# Tuning a minibinder against a Rhodobacterales HPt domain protein

The target is an HPt domain-containing protein from Rhodobacterales, possibly just one domain of it. Its site is a mostly helical surface where acidic side chains surround small hydrophobic patches.

Target sequence: MTAPARPARPDAAAARSSIADALAGMRRDFCAGLDARICRIETARLALGSDTEAALESLQFEAHRICGVAGSLGLDDVSVEARALEDDVMQIERKPLSTEAQAALNARVERFLDLLEDHLTEI

Starting 63-residue minibinder: SSDEVEEQAEERRWRVLYRLVLRVVPPPLREEVLEELERQRGRDPLELLEEVKRMGRRARRAA

The predicted pose of the binder on its target:
């Protein structure tokens, strides 16, 4: 079976370019949406002293969601740090929160927010 | 300390909002928009972010 050679390279190259464009667009959309997520995480962190359980649940929810989406988009640095934050929050829910543990959580959140903010500069 | 955390959160909120203005607000309008946002510092940061995003959408349609 010898079908005539269609210029599959132009069609295949166009398809690969379209997929790459779609992925780049999804990364831009995710990074553009980080501004609201940063603000929600800050709000939750500020509530750790006054509404601890709700704050931890919000931190876990945001970290879990960011971990999954960033991983799917190949933003591995974001996904790894989101996982680390989620793991830290889950550990606290199993143990009484000490002053030292609370300080460590705040430091983790600060590092994570710095990382998210760096991704905002990719306009 | 809780004061340090609050200060860091406020500073981050402003950096995030400033970057959003640069991203979505046309250059001739940026200074005016930033001045107005400064006057509204007491508002919920999520509301401010949405207001700036609406401004950007209106500017793109007008262009």
């Amino acid at each position: 079976m010898t079908a005539p050679a269609r210029p599959a390279r132009p069609d295949a190259a166009a398809a690969r370019s379209s997929i790459a464009d779609a992925l780049a667009g999804m990364r831009r959309d995710f990074c553009a949406g980080l501004d609201a997520r940063i603000c929600r995480i800050e709000t939750a962190r500020l509530a750790l002293g006054s509404d601890t359980e709700a704050a931890l649940e919000s931190l876990q929810f945001e970290a879990h969601r960011i971990c999954g989406v960033a991983g799917s988009l190949g933003l591995d640095d974001v996904s790894v740090e989101a996982r680390a934050l989620e793991d830290d929050v889950m550990q606290i829910e199993r143990k009484p929160l000490s002053t030292e543990a609370q300080a460590a959580l705040n430091a983790r959140v600060e590092r994570f927010l710095d990382l998210l903010e760096d991704h905002l500069t990719e306009i | 300390s809780s004061d340090e955390v609050e200060e860091q959160a406020e500073e981050r909120r402003w950096r995030v909002l400033y970057r959003l203005v640069l991203r979505v607000v046309p250059p001739p309008l940026r200074e005016e928009v930033l001045e107005e946002l400064e006057r509204q510092r007491g508002r919920d940061p999520l509301e401010l972010l949405e207001e700036v995003k609406r401004m950007g959408r209106r500017a793109r349609r007008a262009a």

The binder's first helix runs past target Glu42, Ile38 and Glu117, while its third helix meets target Asp35, Ala36, Cys39 and Arg40. All structures and binding changes here are computed, not measured. Each candidate is made from the best design so far, called the template.

## Candidate 1

Changing arginine 12 to histidine and arginine 19 to lysine likely makes a much looser binder than the starting template. Binder Arg12 forms salt bridges with target Glu42, Glu110, Asp114 and Glu117, and binder Arg19 also pairs with Glu117. The variant cannot be placed reliably. Short, mostly neutral histidine seems ill suited to that acidic cluster, though either substitution could contribute.

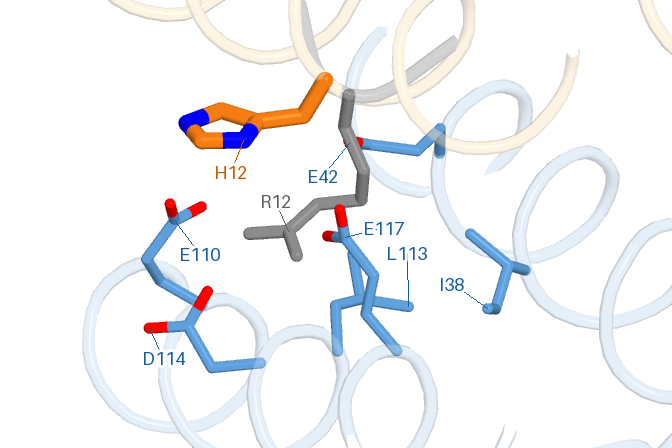
Arginine 12 (gray) to histidine (orange), overlaid on the template's pose, with target residues including Glu42, Glu110, Asp114 and Glu117 in blue. In every panel, a dashed line is a polar contact in that particular model; a bond that most other predictions lack is treated as absent in the text.

## Candidate 2

It would seem that lysine 53 to tyrosine leaves predicted affinity far lower. In the template, binder Lys53 ties the third helix to target Asp35 through a salt bridge. With tyrosine, no dependable complex emerges, plausibly because a bulky neutral ring cannot replace that charge pairing.

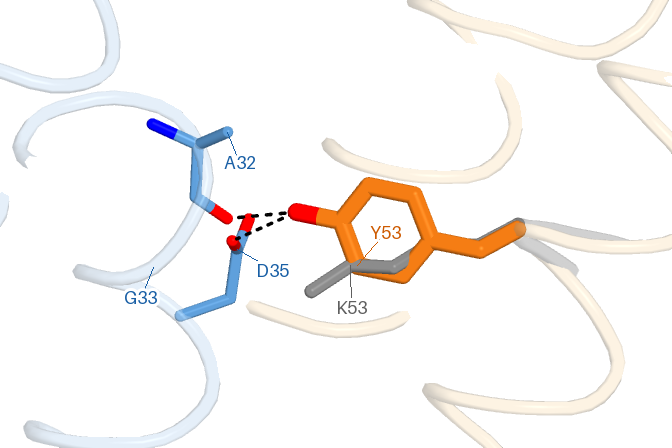
Lysine 53 to tyrosine, with target Ala32, Gly33 and Asp35.

## Candidate 3

With tyrosine 18 changed to lysine, the binder is expected to attach more firmly, and this becomes the template. Neither side chain at this first-helix position keeps steady contact with the target. Binder Arg13 newly rests against target Glu42, but the contacts do not explain how lysine helps.

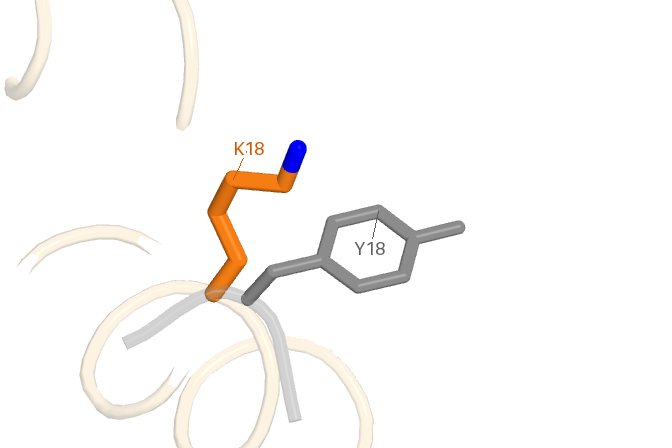
Tyrosine 18 to lysine, with no target residue near enough to draw.

## Candidate 4

With valine 16 changed to glutamate, the binder is predicted to be much weaker than the template. Binder Val16 nestles against target Ile38, Leu120 and Asp35, whereas the variant has no trustworthy placement. Glutamate probably suffers twice, by burying a charge against hydrophobic side chains and by approaching another acid.

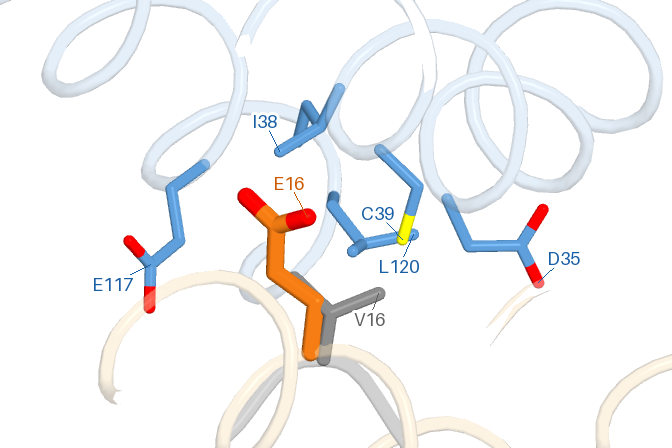
Valine 16 to glutamate, overlaid on the template's pose, near target Asp35, Ile38 and Leu120.

## Candidate 5

Following the substitution of alanine 9 to tyrosine, modelled binding is sharply reduced. The methyl group of binder Ala9 fits against target Glu42 and Leu46, and with tyrosine the binding arrangement becomes uncertain. The helices may simply approach too closely here to admit an aromatic ring.

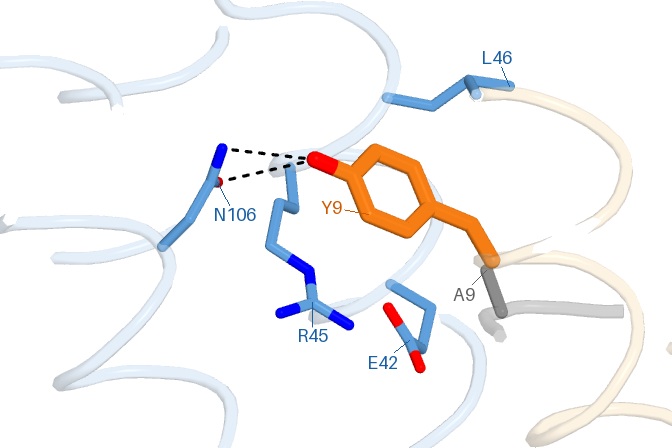
Alanine 9 to tyrosine, with target Glu42, Arg45, Leu46 and Asn106.

## Candidate 6

Changing alanine 9 to lysine and leucine 46 to alanine makes a far looser binder in the prediction. Binder Ala9 lies against target Glu42 and Leu46, while the binder's own Leu46 covers target Ala36, Cys39 and Arg40. No convincing complex remains. Crowding on the first helix, lost packing on the third, or both could be responsible.

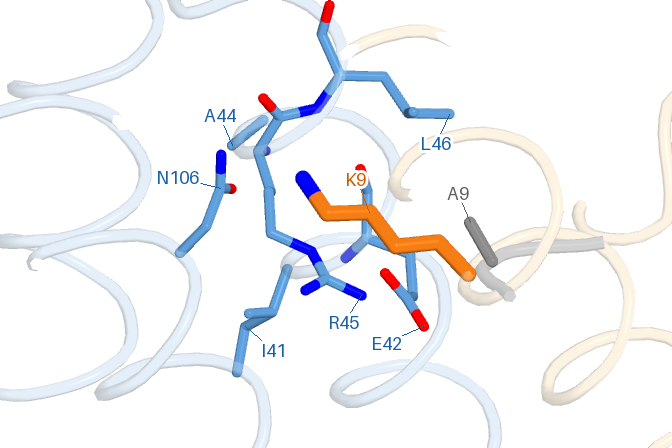
Alanine 9 to lysine, overlaid on the template's pose, near target Glu42, Arg45 and Leu46.

## Candidate 7

Arginine 13 to alanine appears to leave computed affinity much lower. Binder Arg13 leans on target Cys39 and Glu42 and hydrogen bonds to target Thr43. Alanine makes no lasting contact, which suggests that a methyl group is too short to reach across.

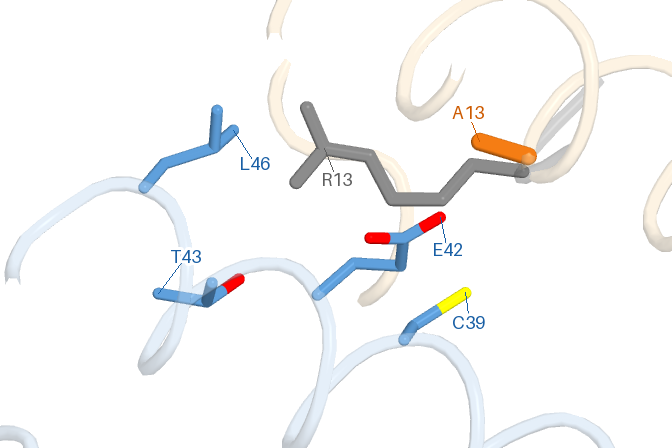
Arginine 13 to alanine, with target Cys39, Glu42, Thr43 and Leu46.

## Candidate 8

With arginine 13 changed to valine, the binder is expected to attach about as firmly, and the template stays. Valine keeps the contact with target Cys39 but not those with Glu42 and Thr43. Binder Glu6 also loses target Leu46, and binder Arg23 loses target Ala32. Set beside alanine, this implies that reaching Cys39 may matter more than arginine's charge or hydrogen bond.

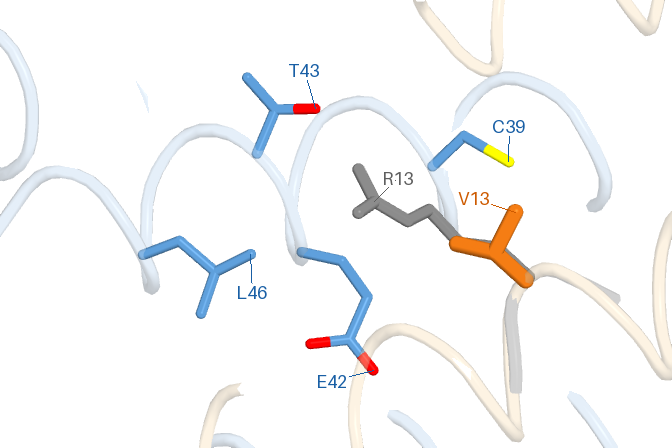
Arginine 13 to valine, with target Cys39, Glu42, Thr43 and Leu46.

## Candidate 9

Carrying alanine 9 to isoleucine and leucine 20 to glutamate, the binder is predicted to be far weaker than the template. Binder Ala9 sits against target Glu42 and Leu46, binder Leu20 only grazes target Asp35, and the variant's position is unresolved. Isoleucine may be too bulky and glutamate may repel Asp35, but the effects cannot be separated.

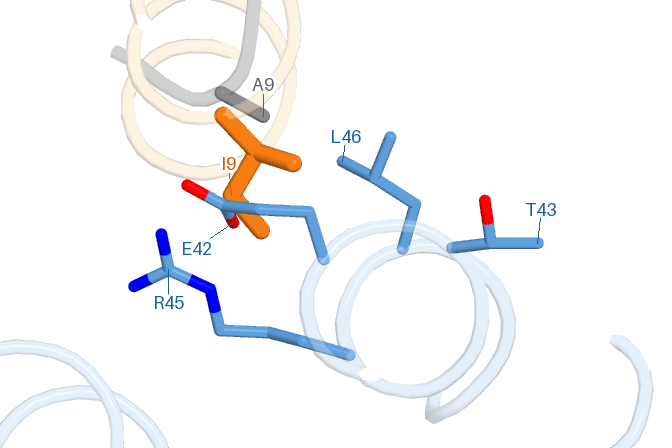
Alanine 9 to isoleucine, overlaid on the template's pose, near target Glu42, Thr43, Arg45 and Leu46.

## Candidate 10

Following leucine 46 to glycine and lysine 53 to glutamate, modelled binding falls steeply. Binder position 46 gives up target Ala36, Cys39 and Arg40 and merely brushes Thr43, while binder position 53 switches its salt bridge from target Asp35 to Arg40.

The first helix's contacts shift too. Binder Glu10, Val16 and Leu20 gain packing, Val5 and Ala9 lose some, and Arg12 loses its hydrogen bond to the backbone of target Leu113. The new contacts apparently cannot make up for the old.

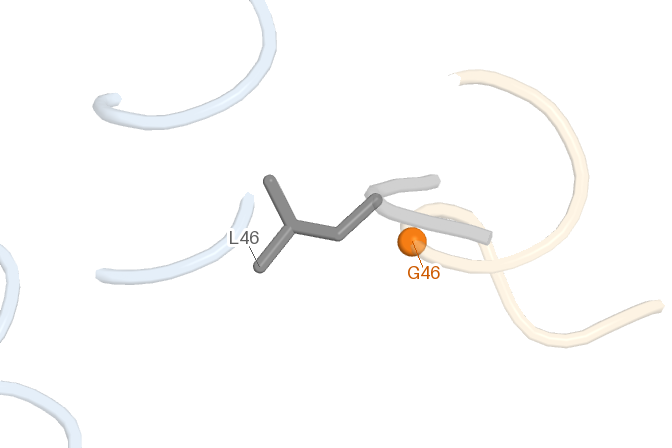
Leucine 46 to glycine, with the template overlaid on the new pose and no target residue near enough to draw.

## Candidate 11

Arginine 15 to histidine likely makes the binder much looser than the template. Binder Arg15 forms a salt bridge with target Glu117, and the histidine variant finds no reliable seat. Histidine presumably lacks the reach and steady positive charge for that pairing.

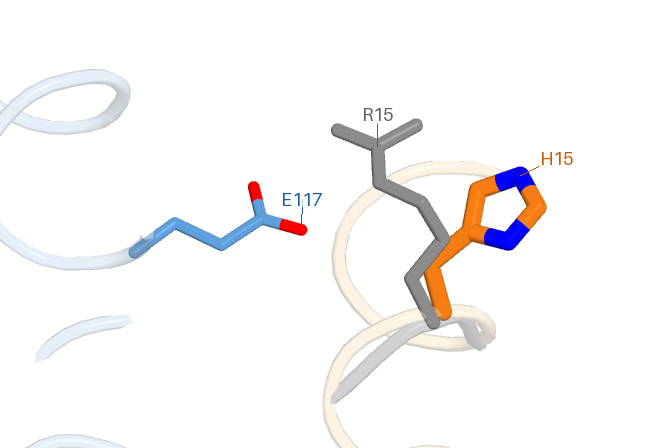
Arginine 15 to histidine, overlaid on the template's pose, with target Glu117.

## Candidate 12

It would seem that arginine 19 to glycine with lysine 53 to histidine leaves predicted affinity far lower. In this template, binder Arg19 lies along target Leu120 and Thr121, and binder Lys53 pairs with target Asp35. The variant's contacts are too uncertain to read. Glycine removes a side chain and can destabilize a helix, while histidine probably forfeits the salt bridge, so either could be costly.

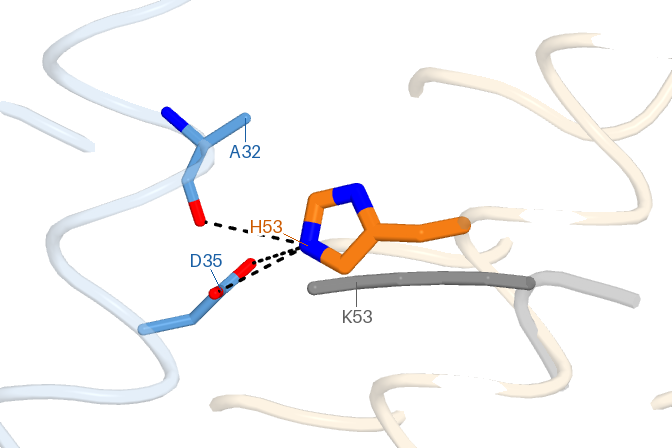
Lysine 53 to histidine, with target Ala32 and Asp35.

## Candidate 13

With leucine 46 changed to tyrosine, the binder is expected to attach much less firmly. Leucine fits against target Ala36, Cys39 and Arg40, but tyrosine only skims them, and binder Arg23 loses target Ala32. This patch seems to suit a branched aliphatic side chain better than a larger, flat ring.

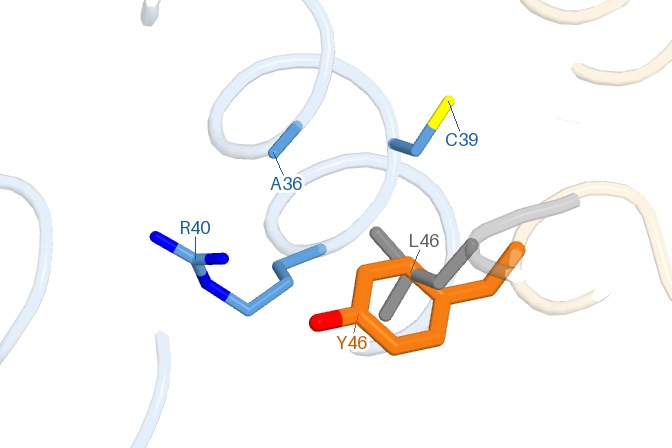
Leucine 46 to tyrosine, with target Ala36, Cys39 and Arg40.

## Candidate 14

Carrying valine 5 to glutamine and leucine 49 to asparagine, the binder is modelled as much weaker than the template. Binder Val5 rests on target Arg45, whereas glutamine hardly engages target Arg45, Leu46 or Asn106. Binder Leu49 covers target Asp35, Ala36 and Cys39, which asparagine scarcely meets. Both substitutions trade hydrophobic packing for a polar amide, and either may account for the loss.

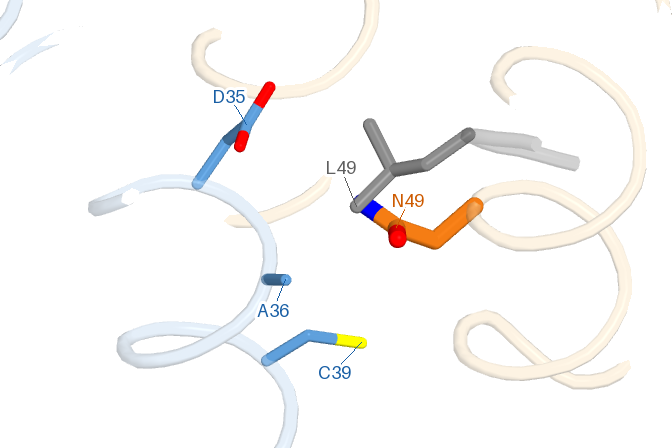
Leucine 49 to asparagine, with target Asp35, Ala36 and Cys39.

## Candidate 15

Following glutamine 8 to arginine and arginine 19 to leucine, predicted binding is enhanced, and both substitutions join Lys18 in the template. Binder Gln8 only brushes target Glu42 and Glu110, but arginine forms a salt bridge with Glu110. Binder Leu19 keeps arginine's contact with target Leu120 while dropping Thr121, and binder Arg12 gains packing against target Asp114. Matching a base to an acid and a leucine to a leucine both make sense, so neither gets sole credit.

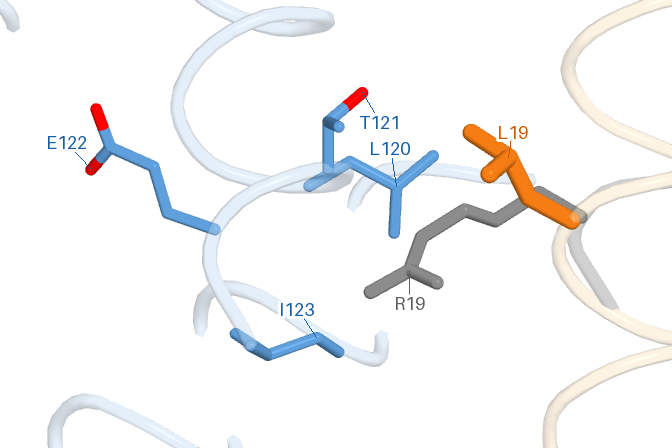
Arginine 19 to leucine, with target Leu120, Thr121, Glu122 and Ile123.

## Candidate 16

Arginine 12 to glutamate is predicted to make a far looser binder than the new template. Besides bridging target Glu42, Glu110, Asp114 and Glu117, binder Arg12 presses against target Ile38 and Leu113 and hydrogen bonds to the latter's backbone. Glutamate yields no credible complex, most likely because it puts negative charge into an acidic cluster.

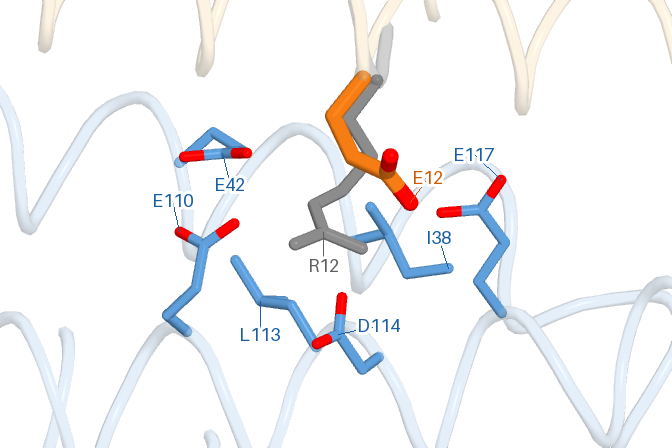
Arginine 12 to glutamate, overlaid on the template's pose, near target Glu42, Glu110, Asp114 and Glu117.

## Candidate 17

Leucine 37 to valine seems to leave computed affinity about where it is, so the template stays. Neither residue at this second-helix position steadily touches the target, which may explain the tolerance. Binder Leu19 picks up target Thr121 without evident benefit.

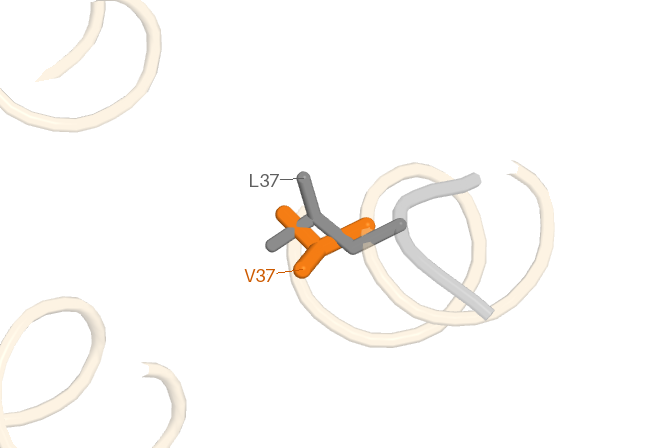
Leucine 37 to valine, with no target residue near enough to draw.

## Candidate 18

With valine 5 changed to leucine, the binder is expected to attach with roughly equal firmness, and the substitution is not kept. Leucine retains valine's contacts with target Arg45 and Asn106 and adds target Leu46. This end of the interface apparently has room for a larger aliphatic group without rewarding it.

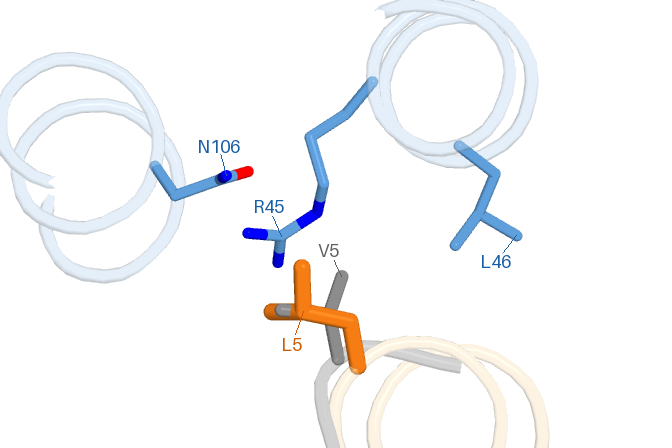
Valine 5 to leucine, with target Arg45, Leu46 and Asn106.

## Candidate 19

Carrying valine 5 to leucine and leucine 19 to histidine, the binder is predicted to bind much like the template, which stays. Here binder Leu5 only grazes target Arg45, Leu46 and Asn106, while binder His19 keeps target Leu120 and adds Thr121. Binder Glu6, Arg12 and Arg23 lose packing against target Leu46, Glu42 and Ala32, respectively. Both substituted positions seem fairly accommodating.

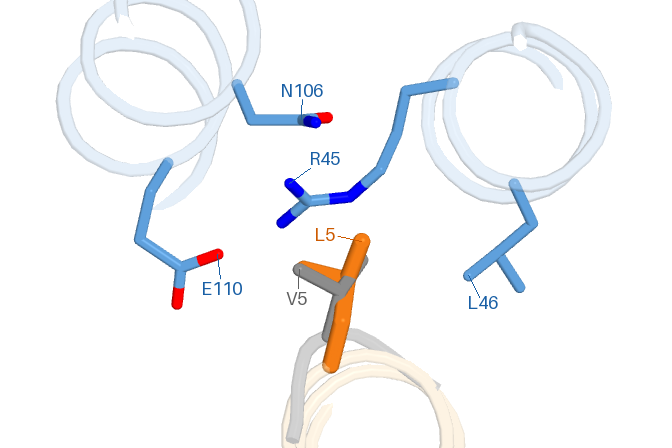
Valine 5 to leucine, with target Arg45, Leu46, Asn106 and Glu110.

## What the target wants from a binder

The best design by prediction is candidate 15, which differs from the start by glutamine 8 to arginine, tyrosine 18 to lysine and arginine 19 to leucine.

Final sequence: SSDEVEERAEERRWRVLKLLVLRVVPPPLREEVLEELERQRGRDPLELLEEVKRMGRRARRAA

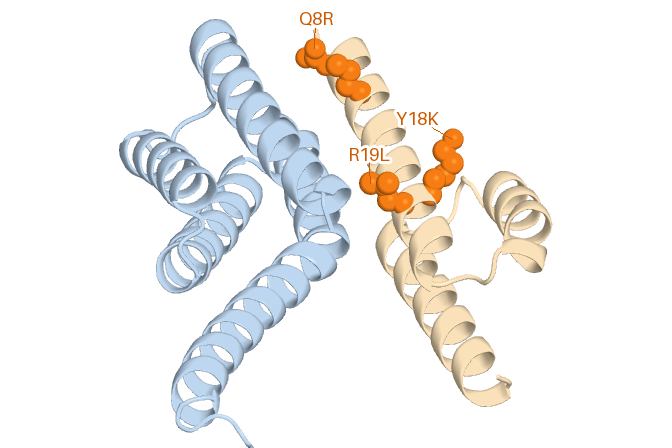
The final complex, with the target pale blue, the binder pale orange and side chains that differ from the start as orange spheres.

The predictions favor long, positive side chains facing the target's acids: binder Arg12 among target Glu42, Glu110, Asp114 and Glu117, binder Arg15 at target Glu117, and binder Lys53 at target Asp35. Binder Arg8, facing target Glu110, is favored jointly with binder Leu19, and Lys18 helps without direct contact.

Between those charges, they favor close nonpolar packing: a small alanine at binder position 9, valine at 16 against target Ile38 and Leu120, and leucines at 46 and 49 around target Ala36, although position 49 is never changed alone. Binder position 13 seems to need enough side chain to reach target Cys39, as arginine or valine provides. Binder position 5 accepts valine or leucine, and 19 appears to accept leucine or histidine.

The same predictions argue against bulk at binder position 9, alanine at 13, an acid at 12 or 16, tyrosine at 46, and giving up the positive charge at 12, 15 or 53.